# Editing a nanobody against a Bacillus MinD family protein

The target is a MinD family ATPase domain protein from Bacillus.

Target sequence: MEYTTTCNLELSERFDYVTIDLEKQFFCIDVVNLQSNTAVLKISINLEKDETMVEGNIIQYDTLYIDTLLQGLKCIAQTCIDRNLRNQEELFAFLEEN

Starting nanobody, numbered sequentially along the chain: QVQLVESGGGMVQPGGSLRLSCAASGFTIRNNFMSWVRRAPGKGPEWVSDISWERGYTYYADSVKGRFTISRDNAKNTLYLQMNSLKPEDTALYYCVKIRFSRYGYTESWGQGTQVTVSS

A model of the two together, with the target as the first chain:
């Protein structure tokens, strides 16, 4: 059975993949607080230049969570290119199956 | 039900090698993002290595790059971590972790861990 120790951030956020640009290999993801409906992190990934930028207060997140998330987003971006996933809906369909 | 069973840990001298295995059931490793995470005594968990879906792009923490190799055998549904040139700093409980990404971040399924001890 799931043991729930709730911090205020668990299931309190969604990830909006606001830019998926396969030609430029450029991806922008907003981490949005569900109660305020405001972006608390803005993450950009340029695979062509091997650059990742994060705007926002990352200190509020567990270090393992952030490290795993950022690496996973790079893999997601590469997967979008490899599988020609051109928008968030196609990406989420892939993630639901995998 | 998702299950991950690690094996292959043990005691080894500095400079030695070990190969960790993670047998998976309840899902197909090929279609999933998989990780190795380790927890040294008295420390928090540390990410070690990832292997991505299908194409199997691999990623490594700087502390293990060049010494560790993540791989998988899709026919056996098993994830591996080849650890060479082991150092005392590599002593830890090593976990196989299934990572599922979604619109809400990610969730984890962890194995029980296998102990690696590097000591003279």

Every structure and change in binding described here is computed rather than measured.

## 1. What does D50I do?

D50I raises predicted affinity and gives us the current lead. In the binder's CDR2, aspartate only grazes target Q71, while isoleucine brushes both Q71 and G72. The pose shifts, bringing binder F33, V37 and W47 against target I76, L64 and D67, respectively. Isoleucine makes little contact itself, so the benefit may come from removing a charge that is costly to bury.

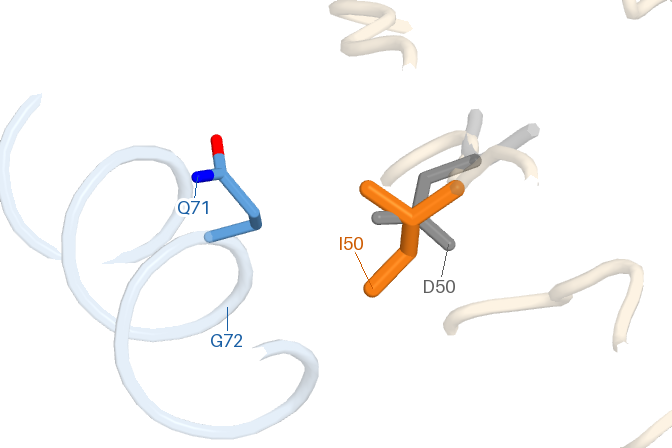
D50I beside target Q71 and G72, with the old side chain gray, the new one orange and target residues blue. These views use one predicted model apiece and draw its polar contacts as dashes; the discussion ignores those that don't recur across predictions.

## 2. How does F33R/I99S fare?

Predicted binding is far weaker with F33R/I99S. In the current lead, F33 in CDR1 rests on target C75 and I76, and I99 in CDR3 meets target T68. The variant cannot be placed reliably, so its contacts are unknown. Making two hydrophobic contact residues charged or polar is a plausible cause.

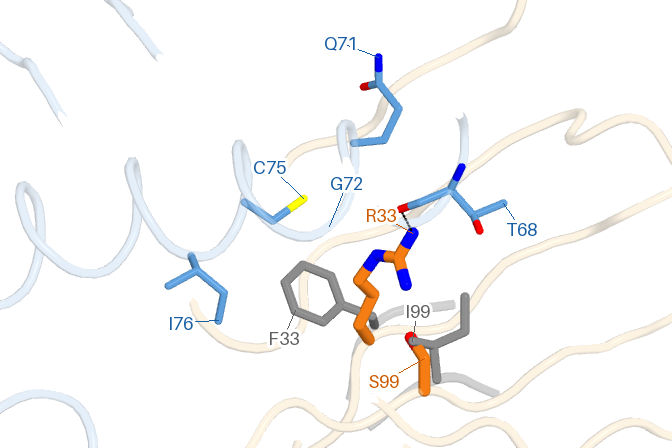
F33R/I99S with target T68, Q71, G72, C75 and I76.

## 3. What happens with W53F?

W53F is predicted to be tolerated, with no clear gain, and is not kept. The CDR2 tryptophan covers target I76, T79, F94 and L95, whereas phenylalanine reaches only T79 and F94. The smaller ring seems sufficient for this largely hydrophobic patch.

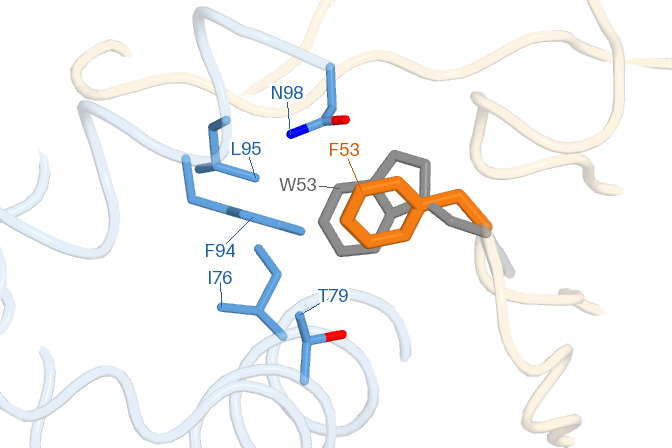
W53F near target I76, T79, F94 and L95.

## 4. What about S52L/S102V?

The calculation strongly disfavors S52L/S102V. In CDR2, leucine keeps serine's contact with target C75 and adds Q78. In CDR3, serine skims target F15 and L95, but valine skims only L95. The pose shifts and binder R103 loses its backbone hydrogen bond to target F15, suggesting that added bulk at one or both sites upsets the fit.

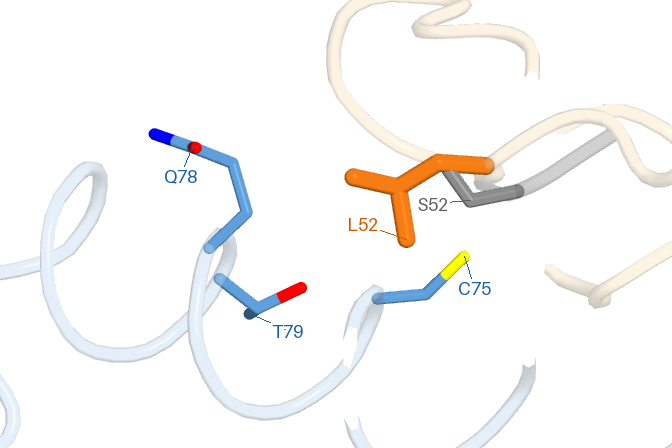
S52L beside target C75, Q78 and T79.

## 5. Does W53F/E54D make a difference?

W53F/E54D leaves predicted affinity about the same, so the current lead stands. Phenylalanine again keeps target T79 and F94 while giving up I76 and L95. Binder E54 has a salt bridge to target R83, but the shorter D54 sits near the like-charged target D82. These contacts look poorer and do not explain the even result.

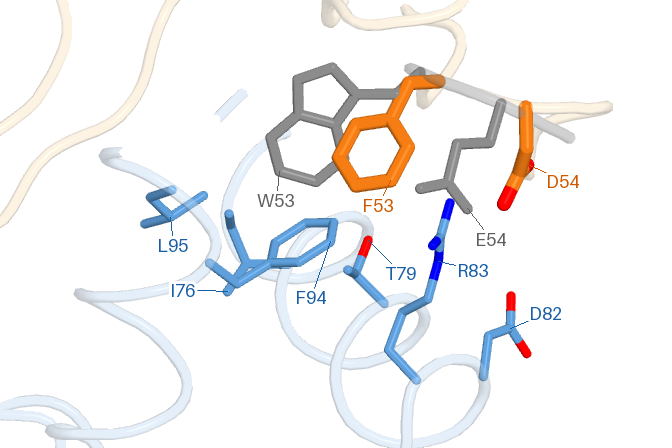
W53F/E54D with target T79, D82, R83 and F94.

## 6. What comes of Y57R/R100G?

The Y57R/R100G variant is predicted to bind much worse. Y57 in CDR2 lies against target Q78 and D82 and hydrogen-bonds to D82; arginine keeps the Q78 contact and forms a salt bridge with D82. In CDR3, glycine erases R100's hydrogen bond to the backbone of target N98 and may loosen the loop. The pose moves, and either edit could be responsible.

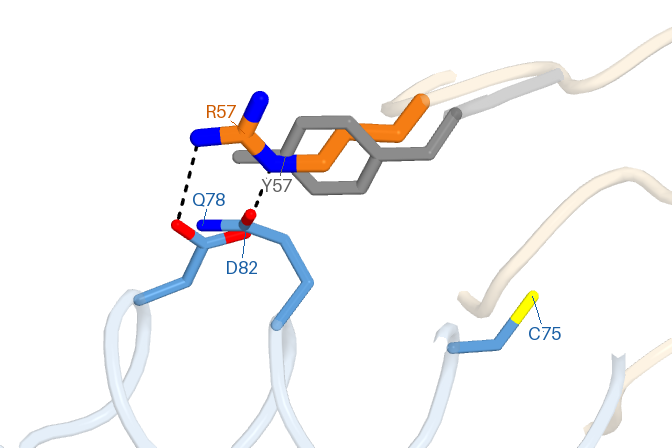
Y57R near target C75, Q78 and D82.

## 7. How does Y59A/F101Y compare?

Predicted affinity falls sharply with Y59A/F101Y. Y59 in CDR2 spans target Q71, K74 and C75, while alanine hardly reaches Q71. In CDR3, the new tyrosine retains F101's contacts with target G72 and I76 and hydrogen-bonds to the backbone of T68, but leaves L69. The pose shifts, and the added bond apparently cannot repay the lost packing.

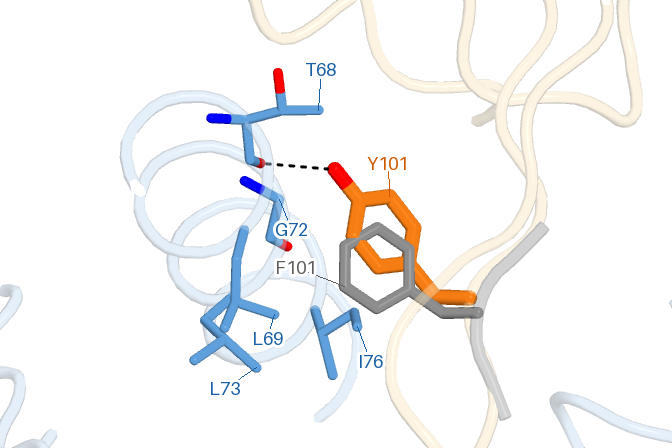
F101Y among target T68, L69, G72, L73 and I76.

## 8. What is the effect of F33I/E54D?

F33I/E54D is predicted to be advantageous, and both edits join the current lead. Isoleucine keeps F33's contact with target C75 but not I76, and this time D54 preserves the salt bridge to target R83. Binder I50 now settles against target Q71 and C75, perhaps because a smaller neighbor gives it room. The round does not separate the two edits.

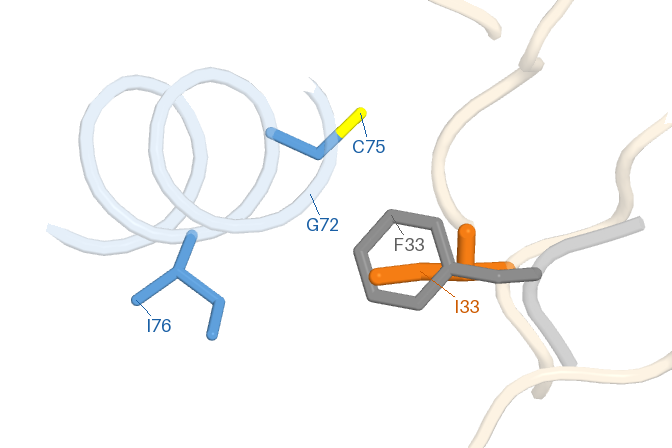
F33I beside target G72, C75 and I76.

## 9. What does N31H change?

Predicted binding is essentially unchanged by N31H, which is left behind. Both asparagine and histidine at this CDR1 position only graze target N98, as expected at the rim of an interface.

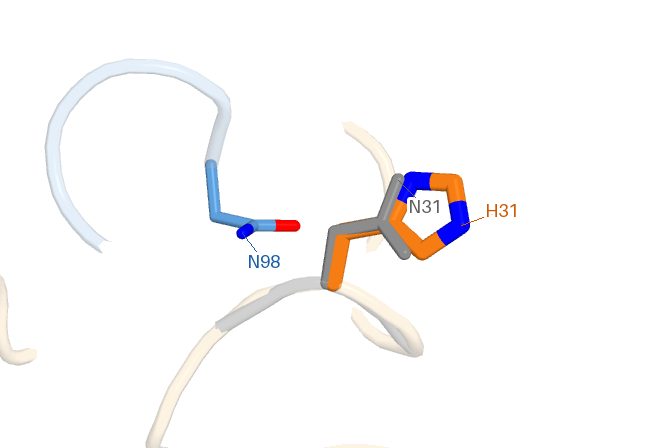
N31H near target N98.

## 10. How does I50P/Y59L turn out?

I50P/Y59L is predicted to be very damaging. Proline keeps I50's contact with target C75 but loses Q71, and leucine keeps Y59's contact with target K74 but loses C75. Binder Y57 also lets go of target D82. Proline lacks a backbone NH and may distort the strand supporting CDR2, though the missing aromatic ring could matter too.

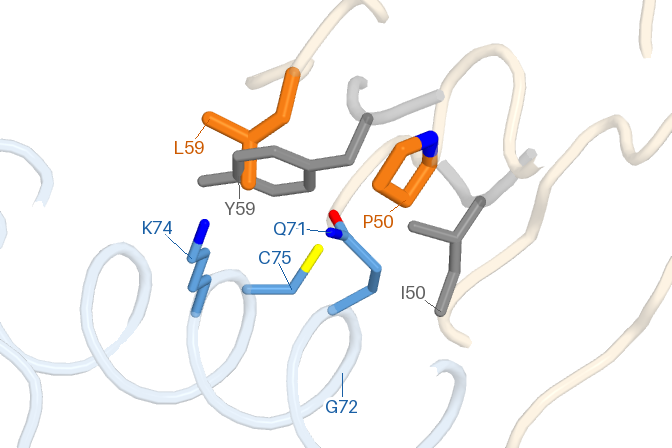
I50P/Y59L with target Q71, G72, K74 and C75.

## 11. What follows from S102W/Y106K?

With S102W/Y106K, predicted affinity drops steeply. In the current lead's CDR3, S102 sits just within reach of target F15, Y17, F92 and L95. Binder Y106 lies on target Y65, T68 and L69 and hydrogen-bonds to the Y65 backbone. The variant yields no dependable structure of the complex; tryptophan may be too large, and lysine may be a poor substitute for the ring.

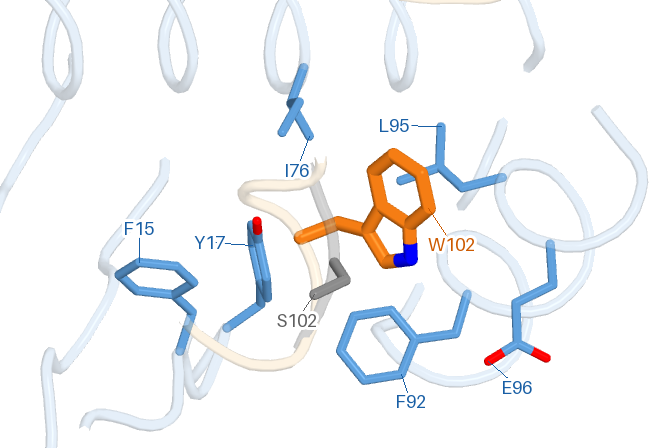
S102W among target F15, Y17, F92 and L95.

## 12. How does W53F/Y106F do?

The calculation favors W53F/Y106F, and the pair is carried forward. Binder F53 holds target I76, T79 and F94, giving up tryptophan's contacts with C75 and L95. Binder F106 loses the hydrogen bond to target Y65, but keeps the ring's contacts and adds target F15. Binder I33 also reaches target I76.

Since W53F alone is neutral in round 3, a more hydrophobic ring at 106 is a tempting explanation. That test uses a different background, however, so the credit stays with the pair.

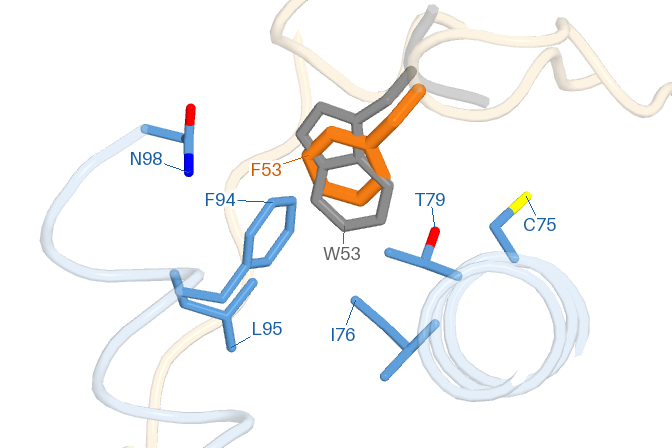
W53F beside target C75, I76, T79, F94 and L95.

## 13. What happens with I33F/I50D?

I33F/I50D, which restores two starting residues, makes predicted binding far weaker. Binder position 33 trades target I76 for Q71 and G72 while keeping C75. Binder position 50 goes from resting on target Q71 and C75 to merely brushing Q71. Together with round 1, this suggests that this face of the target helix prefers an aliphatic side chain to an acid.

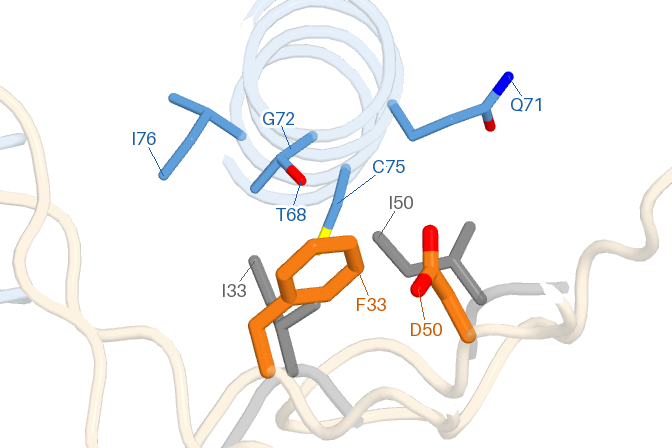
I33F/I50D with target Q71, G72, C75 and I76.

## 14. What about Y57R/I99N?

Y57R/I99N is heavily disfavored by the calculation. Arginine replaces tyrosine's hydrogen bonds to target Q78 and D82 with a salt bridge to D82. The polar N99 scarcely meets target T68, where isoleucine sits snugly, and binder D54 loses its salt bridge to target R83. Either edit may contribute.

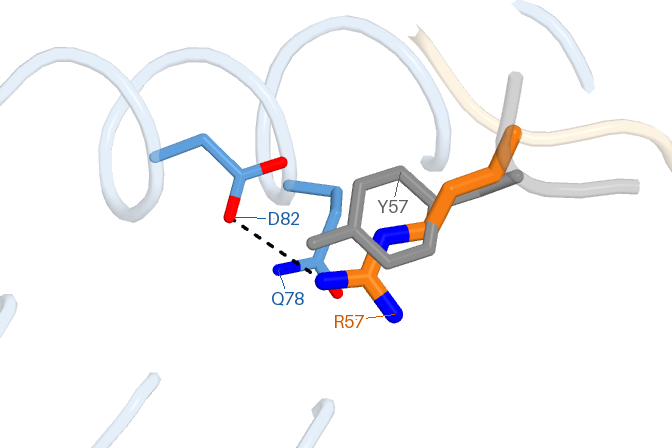
Y57R beside target Q78 and D82.

## 15. How does Y57R/R100G fare on the current lead?

Predicted affinity falls with Y57R/R100G, though less steeply than in round 6. Arginine again pairs with target D82 in place of tyrosine's hydrogen bonds, and glycine removes R100's bonds to the backbone of target L95 and N98. The new charge pair seems too little to offset these losses.

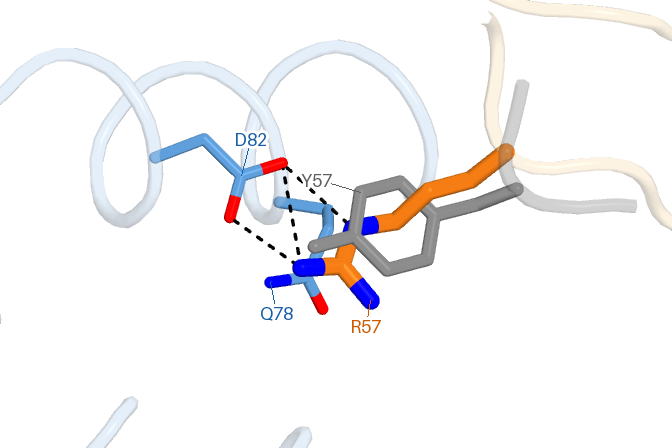
Y57R with target Q78 and D82.

## 16. What does I50Y/Y57S do?

The I50Y/Y57S variant is predicted to bind worse. Binder Y50 keeps isoleucine's contact with target Q71 but loses C75. Serine at 57 only skims target Q78, and is probably too short to reproduce tyrosine's hydrogen bonds to Q78 and D82.

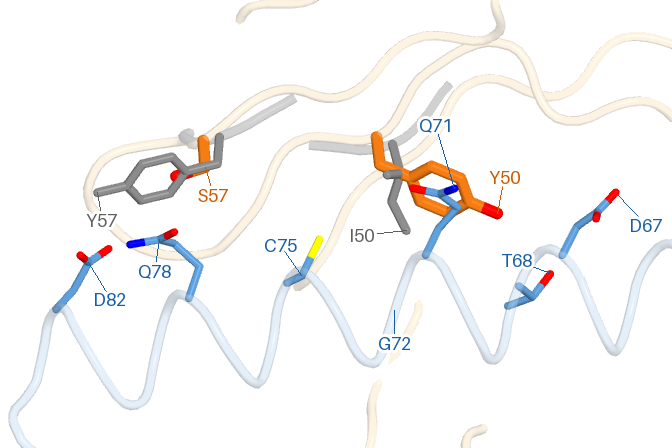
I50Y/Y57S near target Q71, C75, Q78 and D82.

## What this target wants from a binder

The best design comes from round 12. It carries F33I/D50I/W53F/E54D/Y106F and is predicted to bind far better than the start, with a confidently modelled interface.

Final sequence: QVQLVESGGGMVQPGGSLRLSCAASGFTIRNNIMSWVRRAPGKGPEWVSIISFDRGYTYYADSVKGRFTISRDNAKNTLYLQMNSLKPEDTALYYCVKIRFSRYGFTESWGQGTQVTVSS

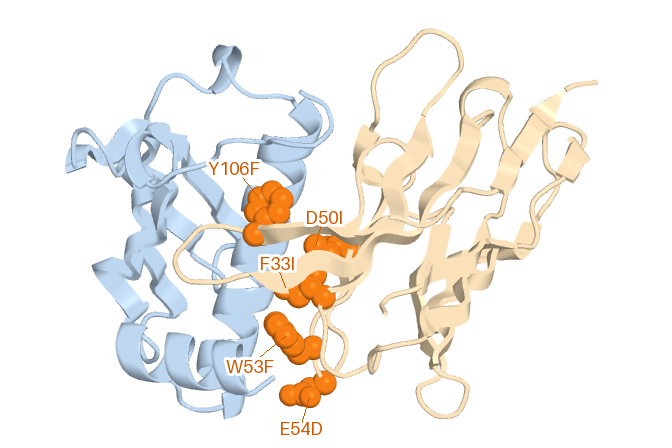
The final complex, with the target pale blue, the binder pale orange and the side chains of F33I/D50I/W53F/E54D/Y106F as orange spheres.

The predictions favor hydrophobic cover along the target's helical surface from L64 to T79. Binder I33, I50 and I99 supply aliphatic side chains, although only the gain from I50 is isolated by a single edit. Binder F53, Y59, F101 and F106 add aromatic rings, with tryptophan also acceptable at 53. Framework residues V37, P45 and W110 gather around target L64, and binder W47 meets target D67 and Q71.

Around this core, the favored design keeps its polar partners: an acid at binder 54 for target R83, binder R55 for target D82, and binder Y57 for target Q78 and D82. In CDR3, R100 and R103 hydrogen-bond to the target's backbone.

The evidence on what to avoid comes from paired edits, so individual blame is uncertain. The predictions disfavor designs that put charged or polar groups into the hydrophobic contacts, enlarge the binder's serines at 52 and 102, place proline or tyrosine at 50, or give up its Y57, Y59 or R100.